# Shaping a minibinder for acireductone dioxygenase

A phenylalanine projects from a helix of acireductone dioxygenase, lining a pocket where greasy side chains meet a cluster of histidines. This enzyme, from Agaricomycetes fungi, is the target of a 65-residue minibinder.

Target sequence: MRAYYFDNAPGDQRLPHDSGRAVSPSTLEAIGVLHWSIPIDESPAESHIRQINEVAQERQYRNRDVISVTKEGLGDAYESKIKMFYEEHMHEDEEIRYILKGSGFFDVREHPNDQWIRVHLSAGDLLVLPAGIYHRFTLDERNSVKTMRLFKDEPKWTALNRGPATDANPYRKTYLDSIRSARAVASSA

Starting binder: MNVTIYRFYANGPTKRIRLIEKDGKSFLIIDLYGPGSTLDPDDYSPREVIEVDDPMKVLDELINF

In silico complex, binder last:
């Protein structure tokens, strides 16, 4: 996993857009973004599943599914869907993604400076986005991803696009309160 | 369009959820298994088949980030 500030340059969203300003795991944790490296085990033991289950148990992710994003699978819907994934939005639930195959970018907003942090995920990366964080997703130039999605009960996966109504959403307000408290603790050290 | 999702519940049935296009129509197909069932395509039962009027709306609900 690599994280860096987005360069804000125009052009193909699937390009790296690397500003050269690296982002540390502690910076991501301050905005509620968590990561684990759980390498894929292609042997029959599939030890990555046990490691994923340990994280899921600790965080109460009882349920999961698997999706693939490919041009072949989406067919004529492909272009509209990749555009939709890249619209800035939030969910009323945690977004937990483990990359089984391929790669992609998750961009997350760093509140309060409102900068884009680009997180590059590949096979073996587990990312948790908190409910209420503004973010977007894109494939990279490899143009394919297969991901496990984890969730607690039932997924609340409606994309709520950023705007005045979403800014007033209770899950957004709870998110902002949570990172303000965490930043206050970190600053006192 | 041929989208397949395998969904696993700790205390519920395993589901195979498909959104497919056939003969100019779109279908949502849900296969259910009890706890501990396999994901063998020939083992899915019962099957629910729903013709959908707006496959893009269904796709938005099935695949998101």
């Amino acid at each position: 996993m690599r994280a860096y500030y987005f360069d804000n340059a125009p052009g193909d969203q699937r390009l790296p857009h690397d500003s050269g300003r690296a982002v540390s795991p502690s910076t991501l944790e301050a905005i509620g973004v968590l990561h684990w490296s759980i390498p894929i085990d292609e042997s029959p033991a599939e030890s990555h599943i046990r490691q994923i289950n340990e994280v899921a148990q600790e965080r109460q992710y009882r349920n999961r599914d698997v999706i693939s994003v490919t041009k072949e699978g989406l067919g004529d819907a492909y272009e509209s869907k990749i555009k939709m994934f890249y619209e800035e939005h939030m969910h009323e639930d945690e977004e937990i993604r483990y990359i089984l195959k391929g790669s992609g970018f998750f961009d997350v907003r760093e509140h309060p400076n409102d900068q884009w942090i680009r997180v590059h995920l590949s096979a073996g990366d587990l990312l948790v986005l908190p409910a209420g964080i503004y973010h977007r997703f894109t494939l990279d130039e490899r143009n394919s991803v297969k991901t496990m999605r984890l969730f607690k009960d039932e997924p609340k996966w409606t994309a709520l696009n950023r705007g005045p109504a979403t800014d007033a959403n209770p899950y957004r307000k709870t998110y902002l309160d949570s990172i303000r408290s965490a930043r206050a603790v970190a600053s006192s050290a | 369009m041929n989208v397949t999702i395998y969904r696993f519940y700790a205390n519920g049935p395993t589901k195979r959820i498909r959104l497919i296009e056939k003969d100019g129509k779109s279908f949502l197909i849900i296969d259910l298994y009890g706890p501990g069932s396999t994901l063998d395509p020939d083992d899915y039962s019962p099957r629910e088949v729903i013709e959908v009027d707006d496959p893009m709306k269904v796709l938005d609900e099935l695949i998101n980030f």

The binder's first strand runs along a target strand, its helix rests against a target helix, and its tail enters the pocket. All structures and binding changes here are computed predictions, not laboratory observations. Each round makes substitutions in the baseline, the best design so far.

## Round 1: p.Phe65Ile

The binder's last residue, Phe65, nestles among target Ile67, Val69, Phe85, Phe106, Phe137 and Thr147, while its backbone hydrogen-bonds to target His89, His91 and His135. With isoleucine, predicted affinity is essentially unchanged, and the baseline stays.

Isoleucine retains target Val69 and the phenylalanines but loses the rest. New hydrogen bonds from binder Asn64 to target Arg149 and Trp157 may compensate.

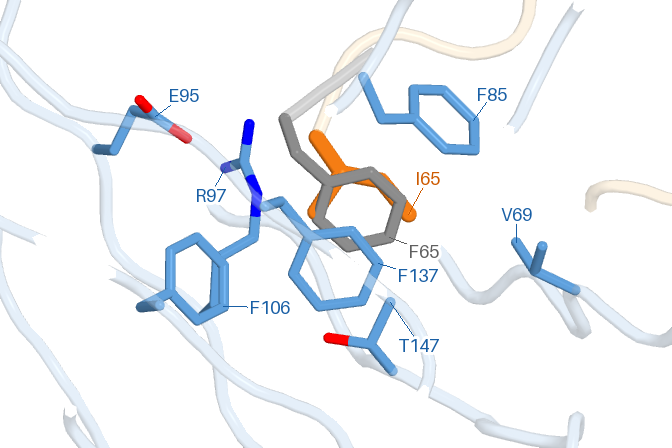
p.Phe65Ile, with the old side chain gray, the new one orange, and target residues including Val69, Phe85 and Phe137 blue. Dashes in these pictures mark polar contacts in a single prediction; the description keeps to bonds found in a majority of the models.

## Round 2: p.Asn2Ala + p.Arg7Trp

On the binder's first strand, Asn2 shares a backbone hydrogen bond with target Gly73. Binder Arg7 forms a salt bridge with target Asp65 and leans on Phe151, near the like-charged Arg149. Predicted affinity decreases sharply, and the pair is dropped.

Ala2 preserves the backbone bond, but Trp7 abandons arginine's partners for target Trp157. The missing salt bridge is a plausible cause, though neither substitution is tested alone.

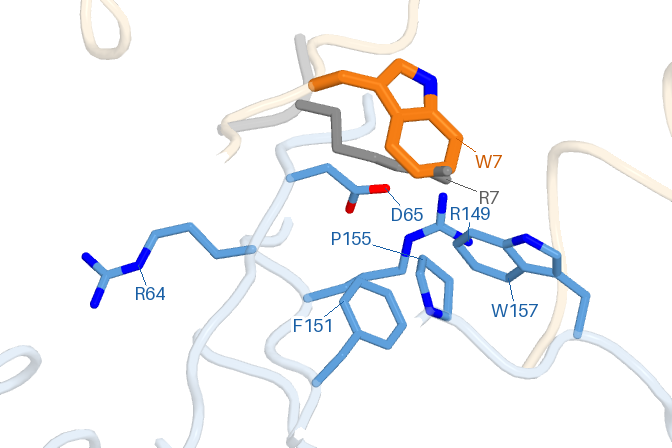
p.Arg7Trp, with target Asp65, Arg149, Phe151 and Trp157.

## Round 3: p.Ile5Asn + p.Glu61Met

Binder Ile5 lies against target Asp65 and Ile67, while Glu61, in the binder's helix, has no steady target contact. The result is a large decrease in predicted affinity, so neither substitution is kept.

The variant cannot be placed reliably on the target. Putting a polar amide against target Ile67 could be costly, but Met61 may also contribute.

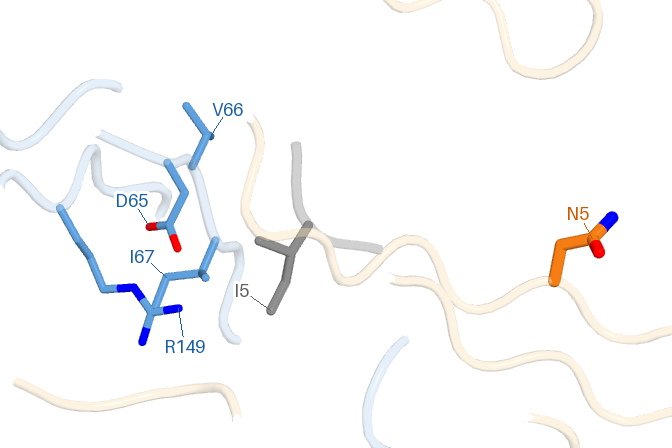
p.Ile5Asn laid onto the baseline's pose, near target Asp65, Val66 and Ile67.

## Round 4: p.Phe65Leu

Leucine replaces binder Phe65, whose ring sits among the pocket's hydrophobic residues. Predicted affinity holds about level, and phenylalanine stays.

Leucine still reaches target Val69, Phe85 and Phe137, without the histidine hydrogen bonds. Together with round 1, this suggests that hydrophobic bulk matters more here than aromaticity.

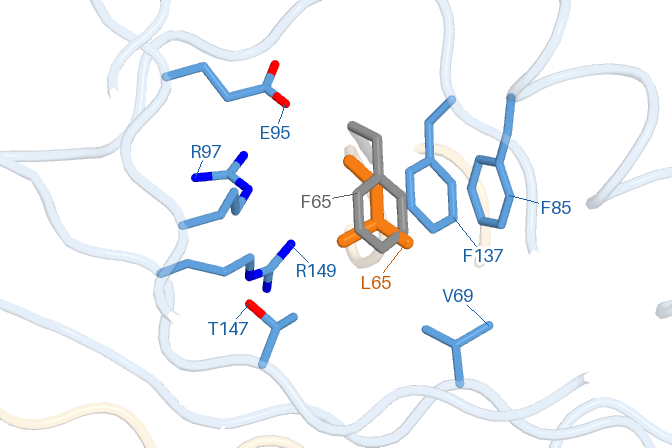
p.Phe65Leu among target Val69, Phe85 and Phe137.

## Round 5: p.Arg7Tyr

Binder Arg7, the partner of target Asp65 and Phe151, now changes alone. Predicted affinity decreases, so arginine remains.

Tyrosine touches target Asp65 but forms no salt bridge and misses Phe151. The adjoining binder loop also loses target Glu154 and Arg62. A neutral ring seems a poor replacement for a long, positive side chain facing an aspartate.

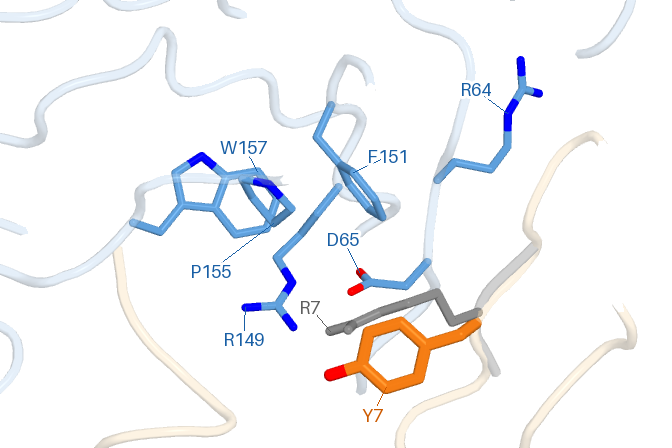
p.Arg7Tyr, with target Asp65, Arg149 and Phe151.

## Round 6: p.Ala10Tyr

Ala10, in the loop after the binder's first strand, touches target Arg62 and hydrogen-bonds through its backbone to target Asn63. Tyrosine makes little difference to predicted affinity and is not adopted.

The same contacts persist. The ring finds no additional partner, which probably explains why its bulk adds nothing.

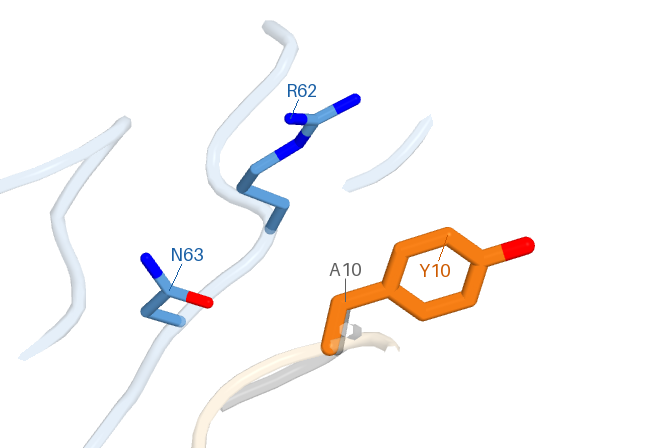
p.Ala10Tyr beside target Arg62 and Asn63.

## Round 7: p.Leu59Asp + p.Asp60His

In the binder's helix, Leu59 rests on target Leu74 and Lys81. Its neighbour Asp60 forms a salt bridge with that lysine and touches target Met84. Changing both decreases predicted affinity, and the baseline stands.

Asp59 keeps only target Lys81, and His60 only Met84. Hydrophobic packing and a charge pair vanish together, so either loss could be responsible.

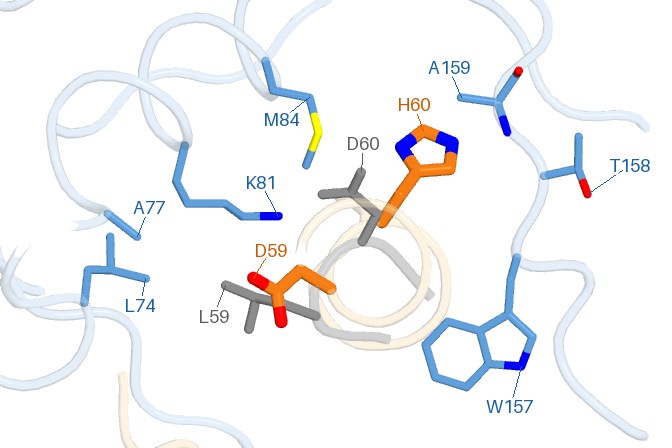
p.Leu59Asp + p.Asp60His, with target Leu74, Ala77, Lys81 and Met84.

## Round 8: p.Tyr9Phe

Binder loop residue Tyr9 contacts target Asn63 and Glu154, hydrogen-bonding to the latter. Without its hydroxyl, predicted affinity stays about the same, and the baseline is retained.

Phenylalanine keeps target Asn63 and releases Glu154. That hydrogen bond appears to be worth little, perhaps because water can replace it.

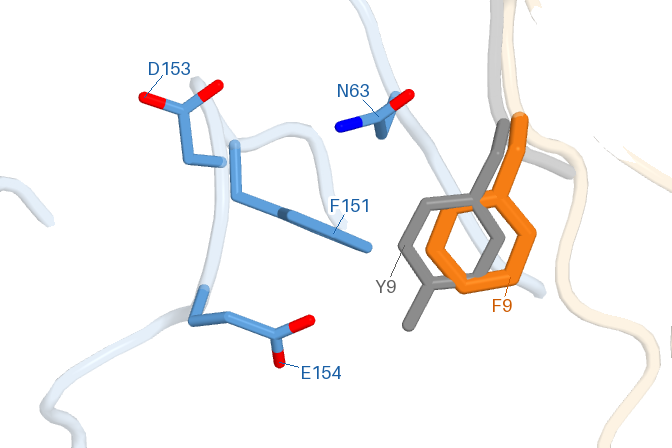
p.Tyr9Phe, with target Asn63, Phe151 and Glu154.

## Round 9: p.Leu59Arg + p.Leu62Ile

Binder Leu59 meets target Leu74 and Lys81, and a helical turn later the backbone of binder Leu62 bonds to target Arg149. A steep decrease in predicted affinity rules this pair out.

Ile62 keeps the backbone bond, but Arg59 only grazes the target helix, and binder Ile63 loses target Phe85. Rounds 7 and 9 both suggest that charge suits position 59 poorly, although each includes a second substitution.

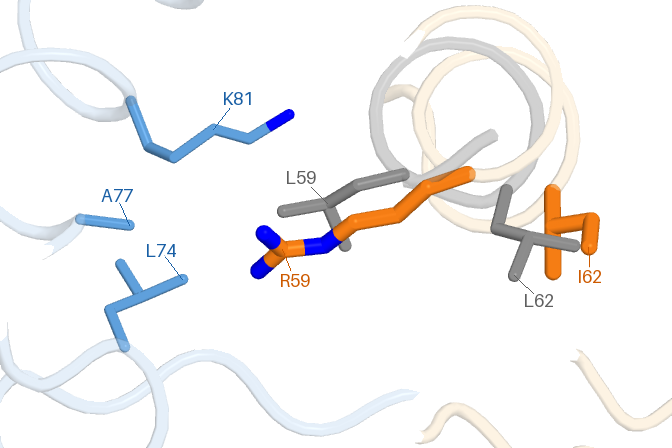
p.Leu59Arg + p.Leu62Ile, with target Leu74, Ala77 and Lys81.

## Round 10: p.Ala10Asp

Binder Ala10, which contacts target Arg62 and Asn63, takes on a negative charge. Predicted affinity hardly moves, and alanine stays.

Aspartate reproduces alanine's contacts without forming a salt bridge to the arginine. As with tyrosine, the backbone hydrogen bond may be what counts.

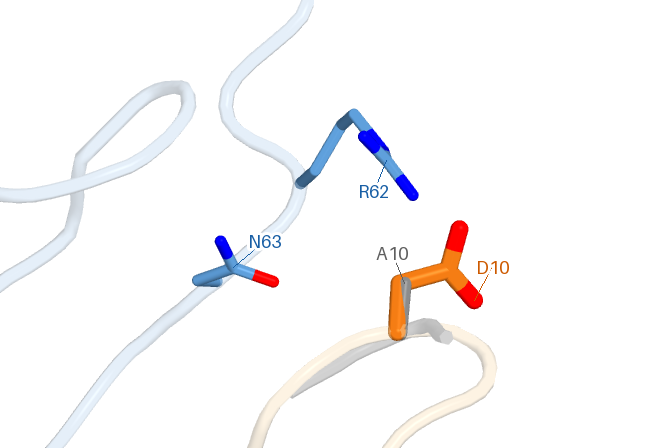
p.Ala10Asp next to target Arg62 and Asn63.

## Round 11: p.Asn2Arg + p.Tyr9Lys

Positive side chains replace binder Asn2, backbone-bonded to target Gly73, and binder Tyr9, which meets target Asn63 and Glu154. Predicted affinity decreases greatly, and both are discarded.

No dependable binding arrangement emerges, so contacts cannot explain the result. Repulsion between Lys9 and target Arg62 or Arg64 is one possibility, but binder Arg2 could also be at fault.

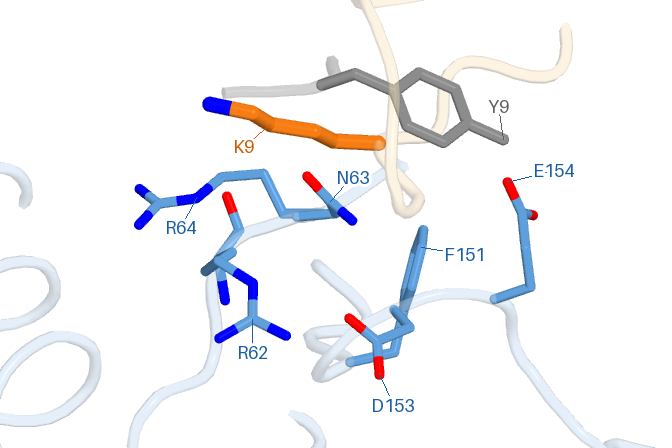
p.Tyr9Lys laid onto the baseline's pose, with target Arg62, Asn63, Arg64 and Glu154.

## Round 12: p.Phe8Leu

Binder Phe8 pairs backbone to backbone with target Arg64 and also lies against it. Leucine leaves predicted affinity roughly where it was and is not carried forward.

The backbone bond survives while the packing disappears, implying that the phenyl ring contributes little beyond what leucine offers.

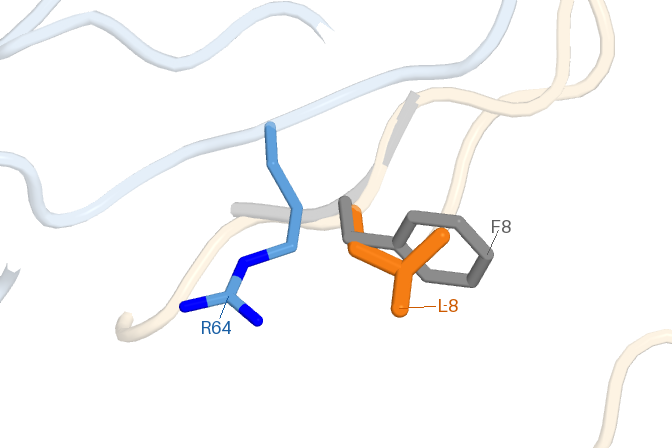
p.Phe8Leu beside target Arg64.

## Round 13: p.Asn2Leu

Leucine takes the place of binder Asn2, whose backbone bonds to target Gly73. There is no appreciable change in predicted affinity, so asparagine remains.

Leu2 merely brushes the glycine, and binder Leu59 and Phe65 lose target Leu74 and Ile67, respectively. The hydrogen bond at this end of the strand looks dispensable.

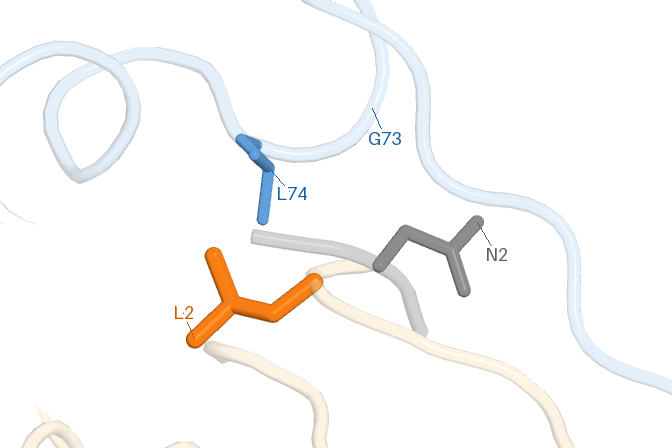
p.Asn2Leu near target Gly73 and Leu74.

## Round 14: p.Phe8Tyr

This substitution adds a hydroxyl to binder Phe8, the ring against target Arg64. Predicted affinity increases, and Tyr8 joins the baseline.

Tyrosine keeps both the backbone bond and the packing, while binder Phe65 loses target Ile67. These contacts do not explain the gain, though a more polar, electron-rich ring may suit the arginine better.

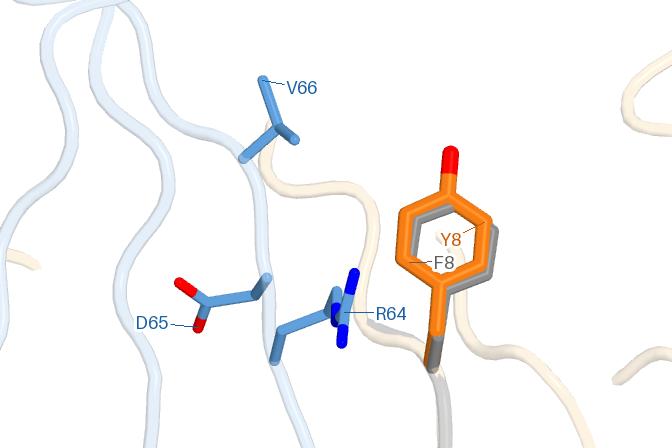
p.Phe8Tyr, with target Arg64, Asp65 and Val66.

## Round 15: p.Arg7Lys

Lysine offers a different positive group in place of binder Arg7, which engages target Asp65 and Phe151. Against the Tyr8 baseline, predicted affinity decreases, and lysine is set aside.

The salt bridge survives, but the contact with target Phe151 does not, and binder Tyr9 loses target Asn63 and Glu154. Charge alone seems insufficient: arginine's reach and flat guanidinium group probably matter too.

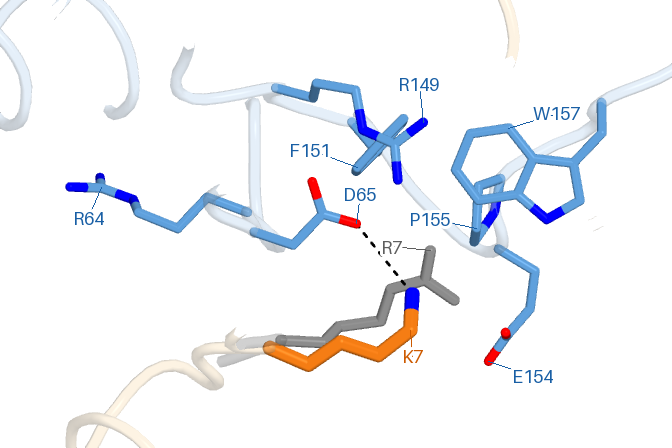
p.Arg7Lys, with target Asp65, Phe151 and Glu154.

## Round 16: p.Tyr9Met + p.Leu62Met

Methionines replace binder Tyr9, which touches target Asn63 and Glu154, and binder Leu62, backbone-bonded to target Arg149. The pair increases predicted affinity, and both enter the baseline.

Met9 keeps target Asn63 and trades Glu154 for Phe151, while Met62 preserves its backbone bond. Binder Val3 gains target Ile67, and binder Phe65 loses target Thr147. A flexible thioether against an aromatic ring could explain the gain, but neither substitution can be credited alone.

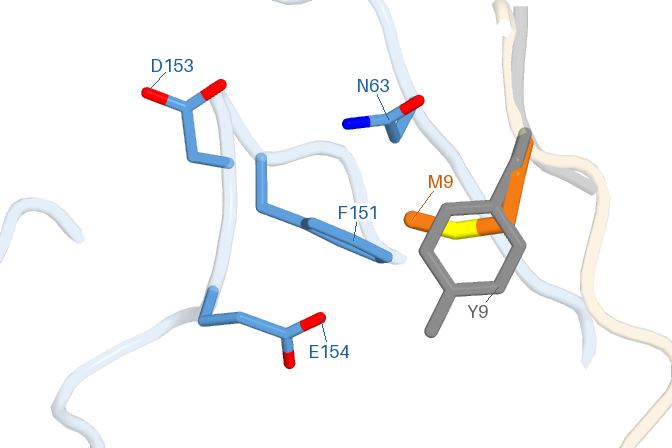
p.Tyr9Met, with target Asn63, Phe151 and Glu154.

## Round 17: p.Arg7Glu

Glutamate reverses the charge of binder Arg7, which pairs with target Asp65, touches Phe151 and lies near Arg149. Predicted affinity decreases, leaving the baseline as it was.

Glu7 makes only glancing contact with target Arg64 and Asp65, and binder Met9 and Ala10 lose their packing. Repulsion from the aspartate likely outweighs any attraction to target Arg149.

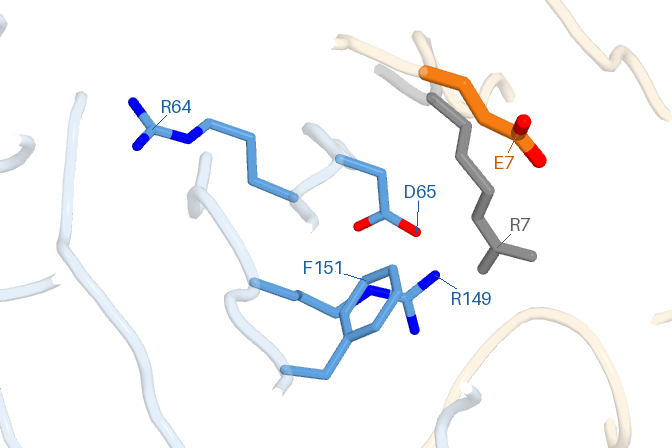
p.Arg7Glu, with target Arg64, Asp65, Arg149 and Phe151.

## The resulting design

The best design carries p.Phe8Tyr + p.Tyr9Met + p.Leu62Met. Its predicted affinity is higher than the starting binder's, and its interface is modelled with confidence.

Final binder: MNVTIYRYMANGPTKRIRLIEKDGKSFLIIDLYGPGSTLDPDDYSPREVIEVDDPMKVLDEMINF

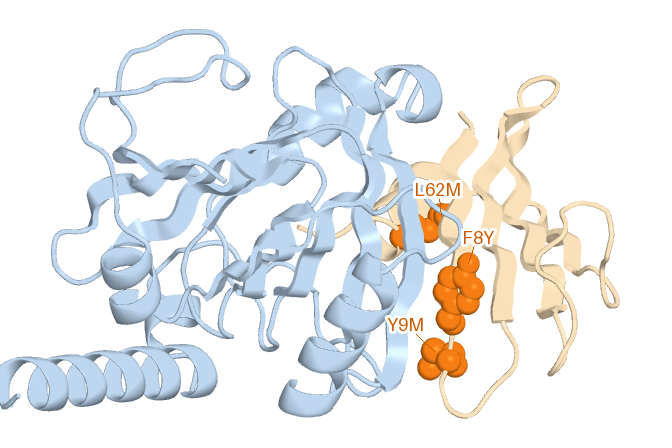
The final complex, with the target pale blue, the binder pale orange and the substituted side chains as orange spheres.

## What this target wants

The predictions favor a binder strand paired with the backbone of target Arg64 and Val66, with hydrophobic binder Val3 and Ile5 covering target Ile67. The clearest preference is arginine at binder position 7, reaching both target Asp65 and Phe151. Tyrosine is favored at position 8, and methionines at 9 and 62 as a pair.

Along the binder's helix, the models favor keeping hydrophobic Leu59 and acidic Asp60 against target Lys81. Binder Ile63 and a bulky hydrophobic residue at 65 supply the pocket contacts, with phenylalanine, leucine and isoleucine performing alike at 65. Position 10 tolerates both a ring and an acid.

Predicted affinity argues against replacing binder Arg7, even with lysine. It also cautions against a polar residue at 5, charge at 59, losing the acid at 60, and positive charges at 2 and 9, although those warnings rest on paired substitutions.